Design review of a minibinder against a universal stress protein

The starting design was a 64-residue minibinder modelled against a universal stress protein from a Candidatus Bathyarchaeota archaeon.

Target sequence: MVNVSMSDGSCEGGRLNKILIPIADFYDKEKITHGLQVLSVFKNPLIVLFHIIEVPSRTQSLNTHPYEKQIAEHRRRIEAIAEWLREQDYEVKVKIALARSIVEGIVTEANTGNYDAVLMLKRRVRKGFLRIFQKSISEAVIRSVEPVVLISLVDLT

Starting binder sequence: EEVEEEEEEEIDGGQGYPLFRFRIRTKGKKSIITTYYLAAKKKSSLKLLKKLMKKVKKLIKENQ

Here is the predicted structure of the unmutated complex.
Amino acid sequence: MVNVSMSDGSCEGGRLNKILIPIADFYDKEKITHGLQVLSVFKNPLIVLFHIIEVPSRTQSLNTHPYEKQIAEHRRRIEAIAEWLREQDYEVKVKIALARSIVEGIVTEANTGNYDAVLMLKRRVRKGFLRIFQKSISEAVIRSVEPVVLISLVDLT
Amino acid sequence: EEVEEEEEEEIDGGQGYPLFRFRIRTKGKKSIITTYYLAAKKKSSLKLLKKLMKKVKKLIKENQ
């Protein structure tokens, strides 16, 4: 996995808890707020909004140059979420990475980034392939990450 | 509008870690059901898992 972060700042001391929140291709502020209610168990949590740009084809190395425009576009969208959370007094950082798979990206970051927990925010979509795909990602993450995993799955009709 | 509560349930695995599932139907938003899954693989994480379980149960009550 190659880490590409356009807003990854230096770590600061004094933080008590660090929470990884993978952000996929959809978000709803109401659902994010709902899922974050459990964060009150943490003292001064640092939230890392983590987005993976998936690069399924393998090459000798991952190069960021072909993805610079895509990275910037994703960063802008996710930073808007981060700013909205900061307005609610959350400490938030945005991190973007390239990885061969979503699961690989989440597991590597969770296990190497000194996180206390992983909070996965899911929405249920229509049945079929997407539901099965989302379940398999969640199960693989739970099986492989060392921090506590919390999954908030919201059903919309 | 009723909130449907589901007690904690240890779901399968049993392969060295607890996994729990909680379901809430949020009052006032009839078409929204929230399910929480909580898992911890390490013994050092069990205390945090219990705190999270307690918070989720509290959220269930508050969304009545």

The binder's third strand paired with a target strand, with binder Ile33, Thr35, Tyr37 and Ala39 hydrogen bonding backbone to backbone with target Asp155, Leu153, Ile151 and Val149, respectively. The binder's helix laid Leu48, Leu52, Lys55 and Leu59 against a largely nonpolar target patch that included Val38, Val41, Phe42 and Val148. Every structure and every effect on binding described here was computed, and none was measured. Edits always refer to binder positions, and each mutant was made from, and compared with, the current lead, initially the starting design.

I33V+Y36R came out behind in the prediction. Binder Ile33 had paired with target Asp155, while Tyr36 had hydrogen bonded to target His34 and rested on Leu150 and Ser152. The mutant could not be placed reliably. Valine can make the same backbone bond, so putting a charge in place of the aromatic ring seemed the likelier cause.

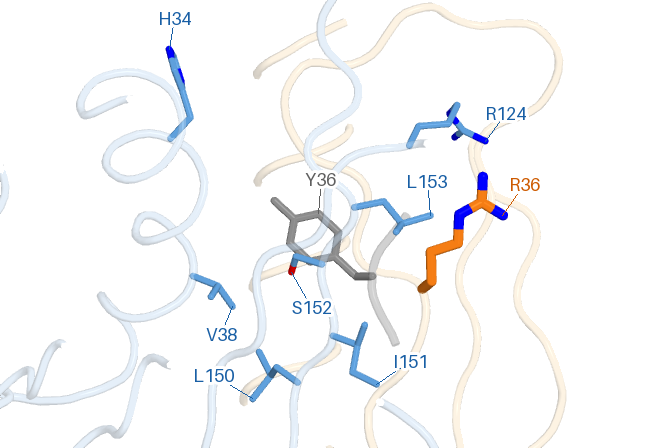
Y36R near target His34, Leu150 and Ser152, with the old side chain gray, the new one orange and target residues blue. Throughout, dashed lines are the polar contacts of just the one model drawn; the discussion ignores those that don't recur across predictions.

K29M+L38F was disfavored by the calculation. Binder Lys29, in a loop, had no lasting target contact, whereas Leu38 on the pairing strand had lain against target Leu150. No dependable binding mode emerged. Phenylalanine may have been too bulky there, though it was not tested alone.

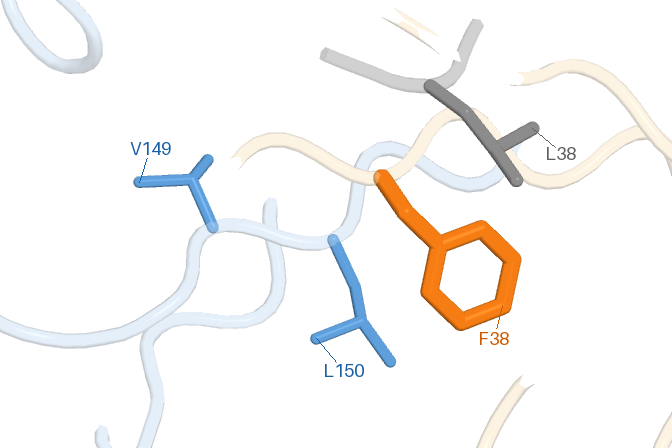
L38F beside target Val149 and Leu150.

For L19F+I33P+A40S, predicted affinity decreased, and the binder's position became uncertain. Binder Leu19 and Ala40 had only grazed target Ile142 and Val148, respectively, but Ile33 had bonded to the backbone of target Asp155. Proline lacks a backbone NH and fits poorly in strands, so it plausibly disturbed the pairing.

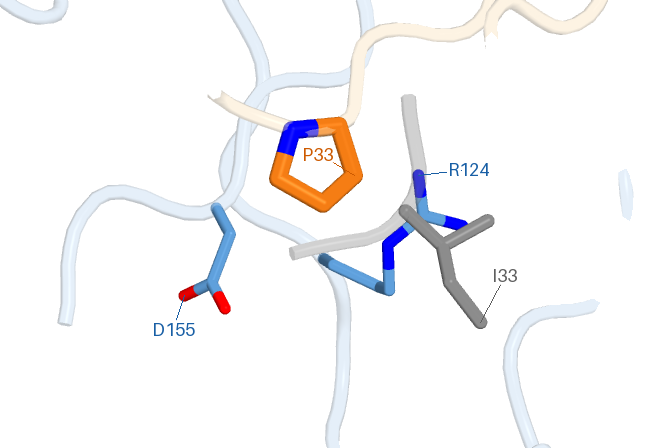
I33P with target Arg124 and Asp155.

S31D+K41R left predicted affinity about the same and was not kept. Binder Ser31 had brushed the target's C-terminal end, and Asp31 made backbone hydrogen bonds with target Thr157. Binder Arg41 retained the lysine's bond to the backbone of target Arg143 and also packed against that residue. Elsewhere, binder Thr34 lost its hydrogen bond to target His34, so gains and losses may have cancelled.

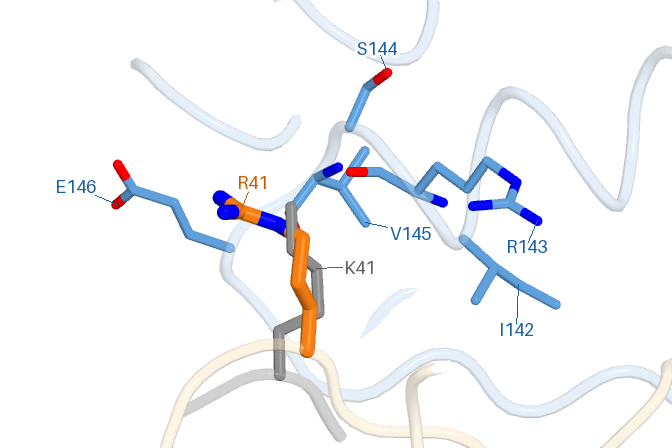
K41R beside target Arg143, Ser144 and Val145.

The predicted effect of L19S+K42I+L48I was negative. Binder Leu19 had been marginal to the interface, but Lys42 had leaned on target Glu146, and Leu48 on target Phe42 and Val148. The model gave no trustworthy arrangement for the mutant. Isoleucine, which branches close to the backbone, may have fitted the helix less well, and serine may have weakened the binder's own sheet.

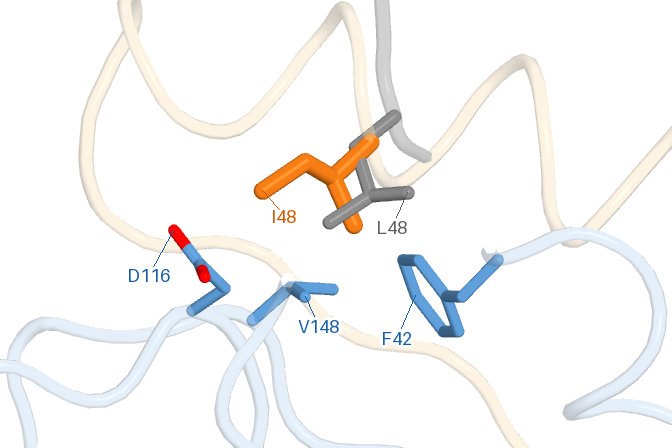
L48I among target Phe42, Asp116 and Val148.

K41R+S45R came out ahead in the prediction and became the current lead. Binder Arg41 again held the backbone of target Arg143, now packing on Arg143 and Ser144. In the binder's helix, Ser45 had scarcely reached target Glu146 and Val148, whereas Arg45 hydrogen bonded to the backbones of target Tyr115 and Glu146 and lay against Val148. Arginine's length and hydrogen-bond donors suit exposed backbone carbonyls. Since K41R had brought no gain alongside S31D, S45R was probably the main contributor.

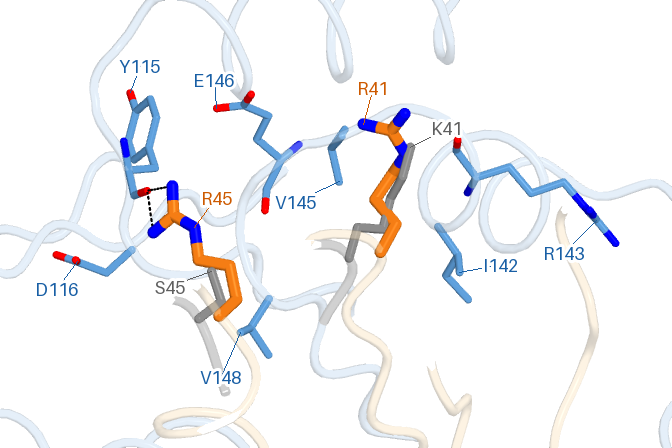
K41R and S45R with target Tyr115, Arg143, Glu146 and Val148.

With I32L+T34I+V56I, predicted affinity increased, and all three edits were carried forward. Binder Leu32 kept the isoleucine's contact with target Leu156 and added His34. Binder Ile34 also packed on target His34, where Thr34 had by then only skimmed Leu153 and Val154. In the helix, Val56 had hardly touched target Val38, but Ile56 reached Val38, Val41 and Leu150. Better nonpolar coverage was a reasonable explanation, although some neighboring helix contacts were lost and no single edit could be credited.

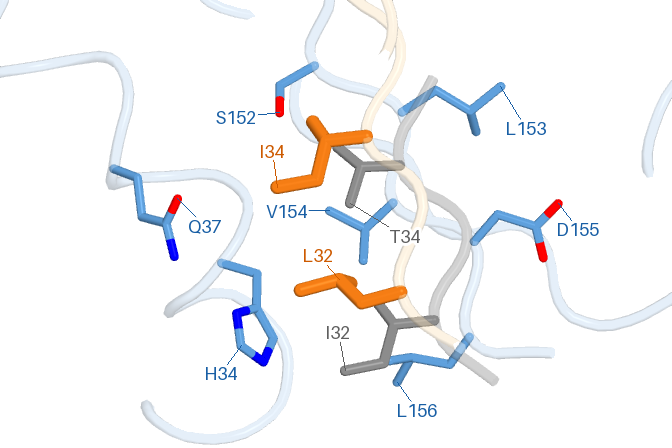
I32L and T34I near target His34, Val154 and Leu156.

The calculation disfavored L46M+L49F+K51M. Binder position 46 stayed clear of the target, Phe49 touched target Val148 less than Leu49 had, and Met51 reached target Val41, which Lys51 had not. Meanwhile, binder Ile56 lost its packing on target Val38 and Val41. The helix may have settled less snugly, but the responsible edit was unclear.

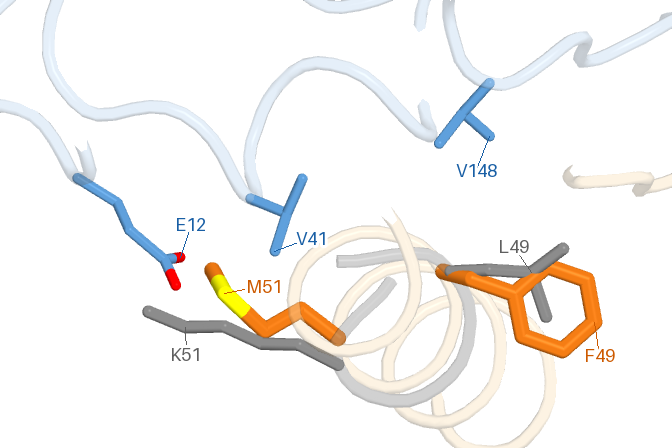
L49F and K51M with target Glu12, Val41 and Val148.

I24F+L49F had a positive predicted effect and took over as the current lead. Binder position 24, on the second strand, had no persistent target contact before or after, and Phe49 again only grazed target Val148, where leucine had packed. These contacts did not explain the gain. Elsewhere, binder Tyr17, Leu38 and Leu52 gained packing on target Ile142, Val148 and Val41, respectively, hinting at an indirect effect through the binder's core. L49F had also appeared in the preceding, disfavored mutant, so its value was uncertain.

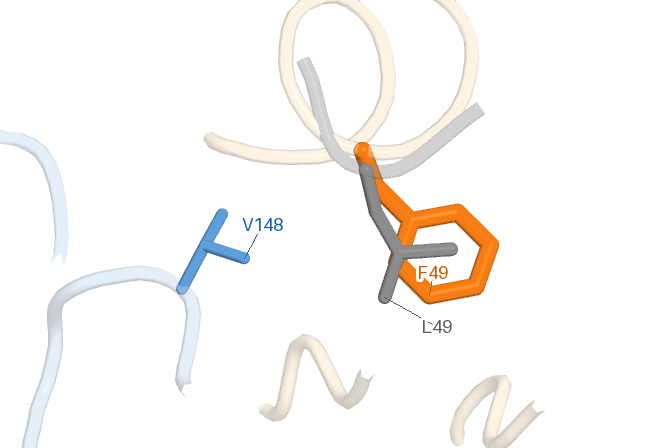
L49F beside target Val148.

Y36K+I56L fell far behind in the prediction. Binder Tyr36 had packed on target Val38 and Ser152, and Ile56 now lay only lightly against target Val38, Val41 and Leu150. The mutant had no reliably modelled position. Both mutants with a positive charge at position 36 had behaved this way, suggesting that this partly nonpolar site preferred the ring, though each carried another edit.

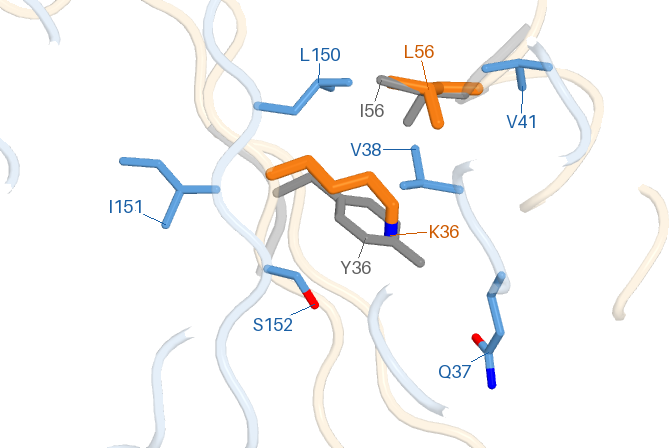
Y36K and I56L among target Val38, Val41, Leu150 and Ser152.

Predicted affinity decreased with D12A+R41W+K55Y. Binder Ala12 lost the aspartate's faint contact with target Arg143. Binder Trp41 made no stable contact, giving up the arginine's bonds to the backbones of target Arg143 and Val145. Binder Tyr55 spread over target Val38, Ser40 and Val41 but lacked the lysine's bond to the Val41 backbone. The added aromatic surface apparently did not make up for the lost hydrogen bonds.

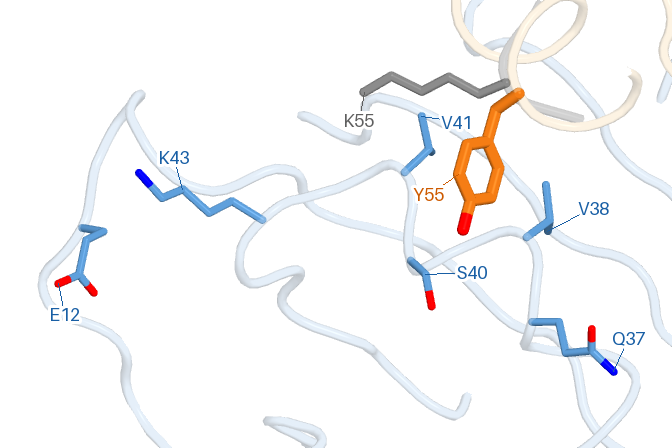
K55Y against target Val38, Ser40 and Val41.

Q15D+S31N was essentially neutral in the calculation and was set aside. Binder position 15 remained away from the target. Binder Asn31 made backbone bonds with target Thr157, where Ser31 had no regular contact, while Arg41 and Lys55 lost bonds to the backbones of target Val145 and Val41, respectively. As with Asp31, engaging the target's terminus brought no net predicted benefit.

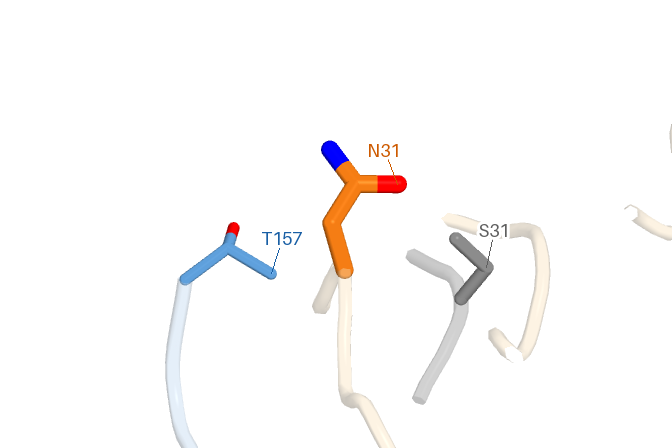
S31N next to target Thr157.

For A40Q+K51E+K55R, the predicted effect was negative. Binder Gln40 only brushed target Val148, as alanine had, and position 51 stayed out of contact. Binder Arg55 preserved the lysine's hydrogen bond and packing at target Val41 but also reached target Lys43. Repulsion between those positive charges may have contributed, as may the loss of binder Arg41's bond to target Val145.

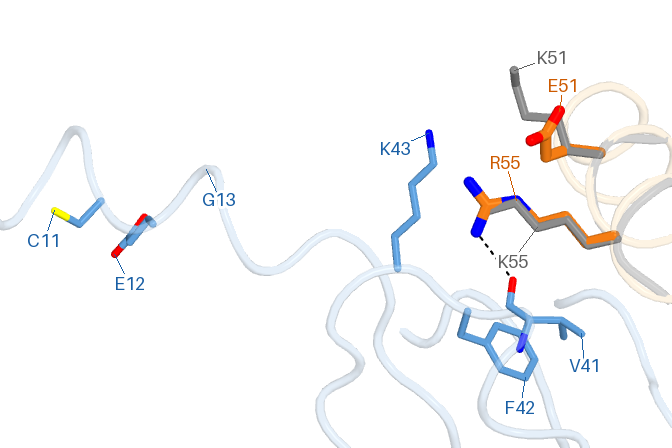
K55R and K51E near target Val41, Phe42 and Lys43.

I11V+L32F made little difference to predicted affinity, and the current lead stood. Binder Val11 lost the isoleucine's slight contacts with target Glu139 and Ile142. Binder Phe32 kept the leucine's packing on target His34 and Leu156 and added Glu30 and Val154. This edge of the interface seemed to accommodate a ring without clearly rewarding it.

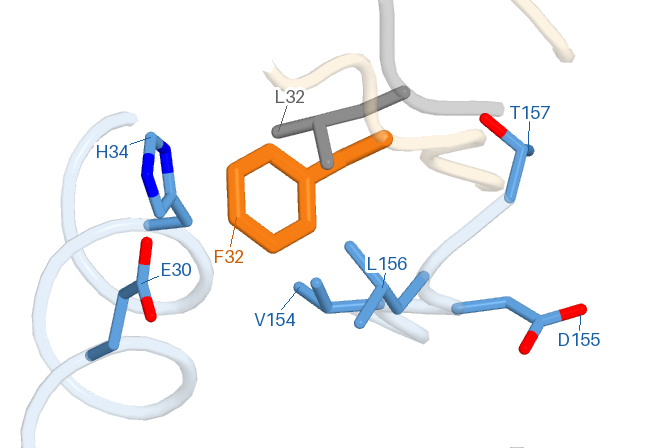
L32F among target Glu30, His34, Val154 and Leu156.

I11V+R45Q was strongly disfavored by the calculation. Binder Val11 again made no steady contact. Binder Gln45 kept the arginine's bond to the backbone of target Glu146 and packed on Val148, but lost the bond to target Tyr115, and the binder shifted on the target. Because I11V had been tolerated alongside L32F, the shorter, uncharged side chain at position 45 was the probable cause.

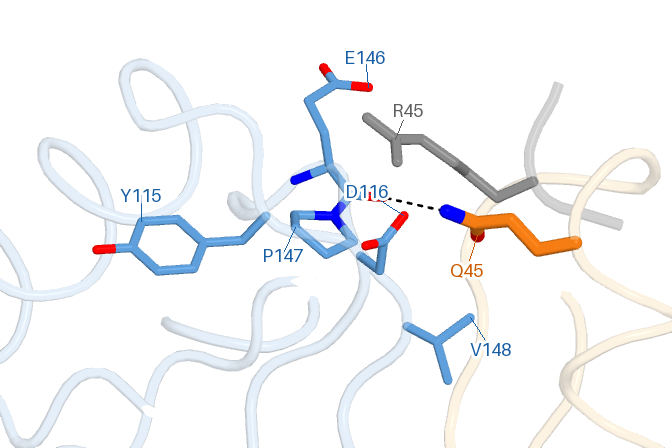
R45Q with target Tyr115, Glu146 and Val148.

With R45T+F49W, predicted affinity decreased sharply. Binder Thr45 rested on target Val148 but made neither of the arginine's bonds to target Tyr115 and Glu146. Binder Trp49 packed on target Phe42, Val148 and Leu150, much more than Phe49 had, yet the binder moved and its Arg41 lost the bond to target Val145. The result fitted an anchoring role for Arg45, although tryptophan's bulk could also have displaced the helix.

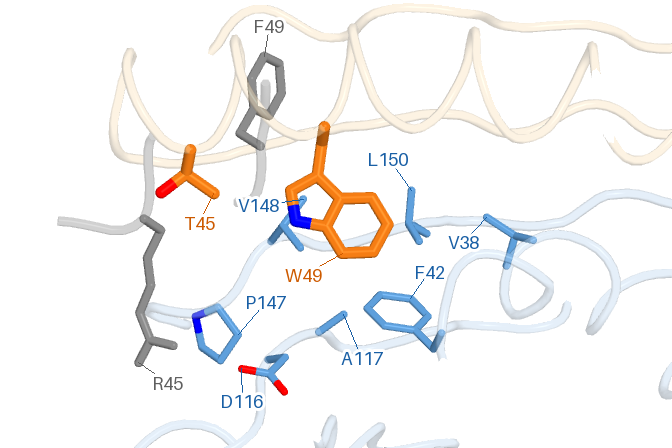
F49W and R45T near target Phe42, Val148 and Leu150.

The best design overall combined I24F+I32L+T34I+K41R+S45R+L49F+V56I. It came out far ahead of the starting design in the prediction, with a confidently modelled interface.

Final binder sequence: EEVEEEEEEEIDGGQGYPLFRFRFRTKGKKSLIITYYLAARKKSRLKLFKKLMKKIKKLIKENQ

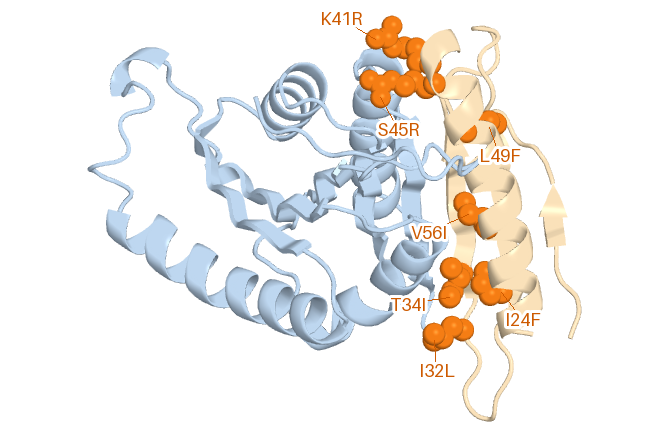
The final complex, with the target pale blue, the binder pale orange and side chains that differ from the start as orange spheres.

For this target, the predictions favored a binder strand paired with target Val149 through Asp155, using binder positions 33, 35, 37 and 39. Nonpolar or aromatic side chains suited the surrounding surface: binder Leu32 at target His34 and Leu156, Tyr36 at target Val38 and Ser152, Leu38 at target Val148 and Leu150, and Leu48, Leu52 and Leu59 along the patch from target Val148 to Val38. Long hydrogen-bond donors suited the exposed target backbone, most clearly binder Arg45 at target Tyr115 and Glu146, supported by Arg41 at target Arg143 and Val145, and Lys55 at target Val41.

The calculation disfavored mutants with shorter side chains at binder position 45, a positive charge at 36, proline at 33, phenylalanine at 38, tryptophan at 41, or tyrosine or arginine at 55, though each came with other edits. Extra contacts at the target's C-terminal end brought no net predicted gain.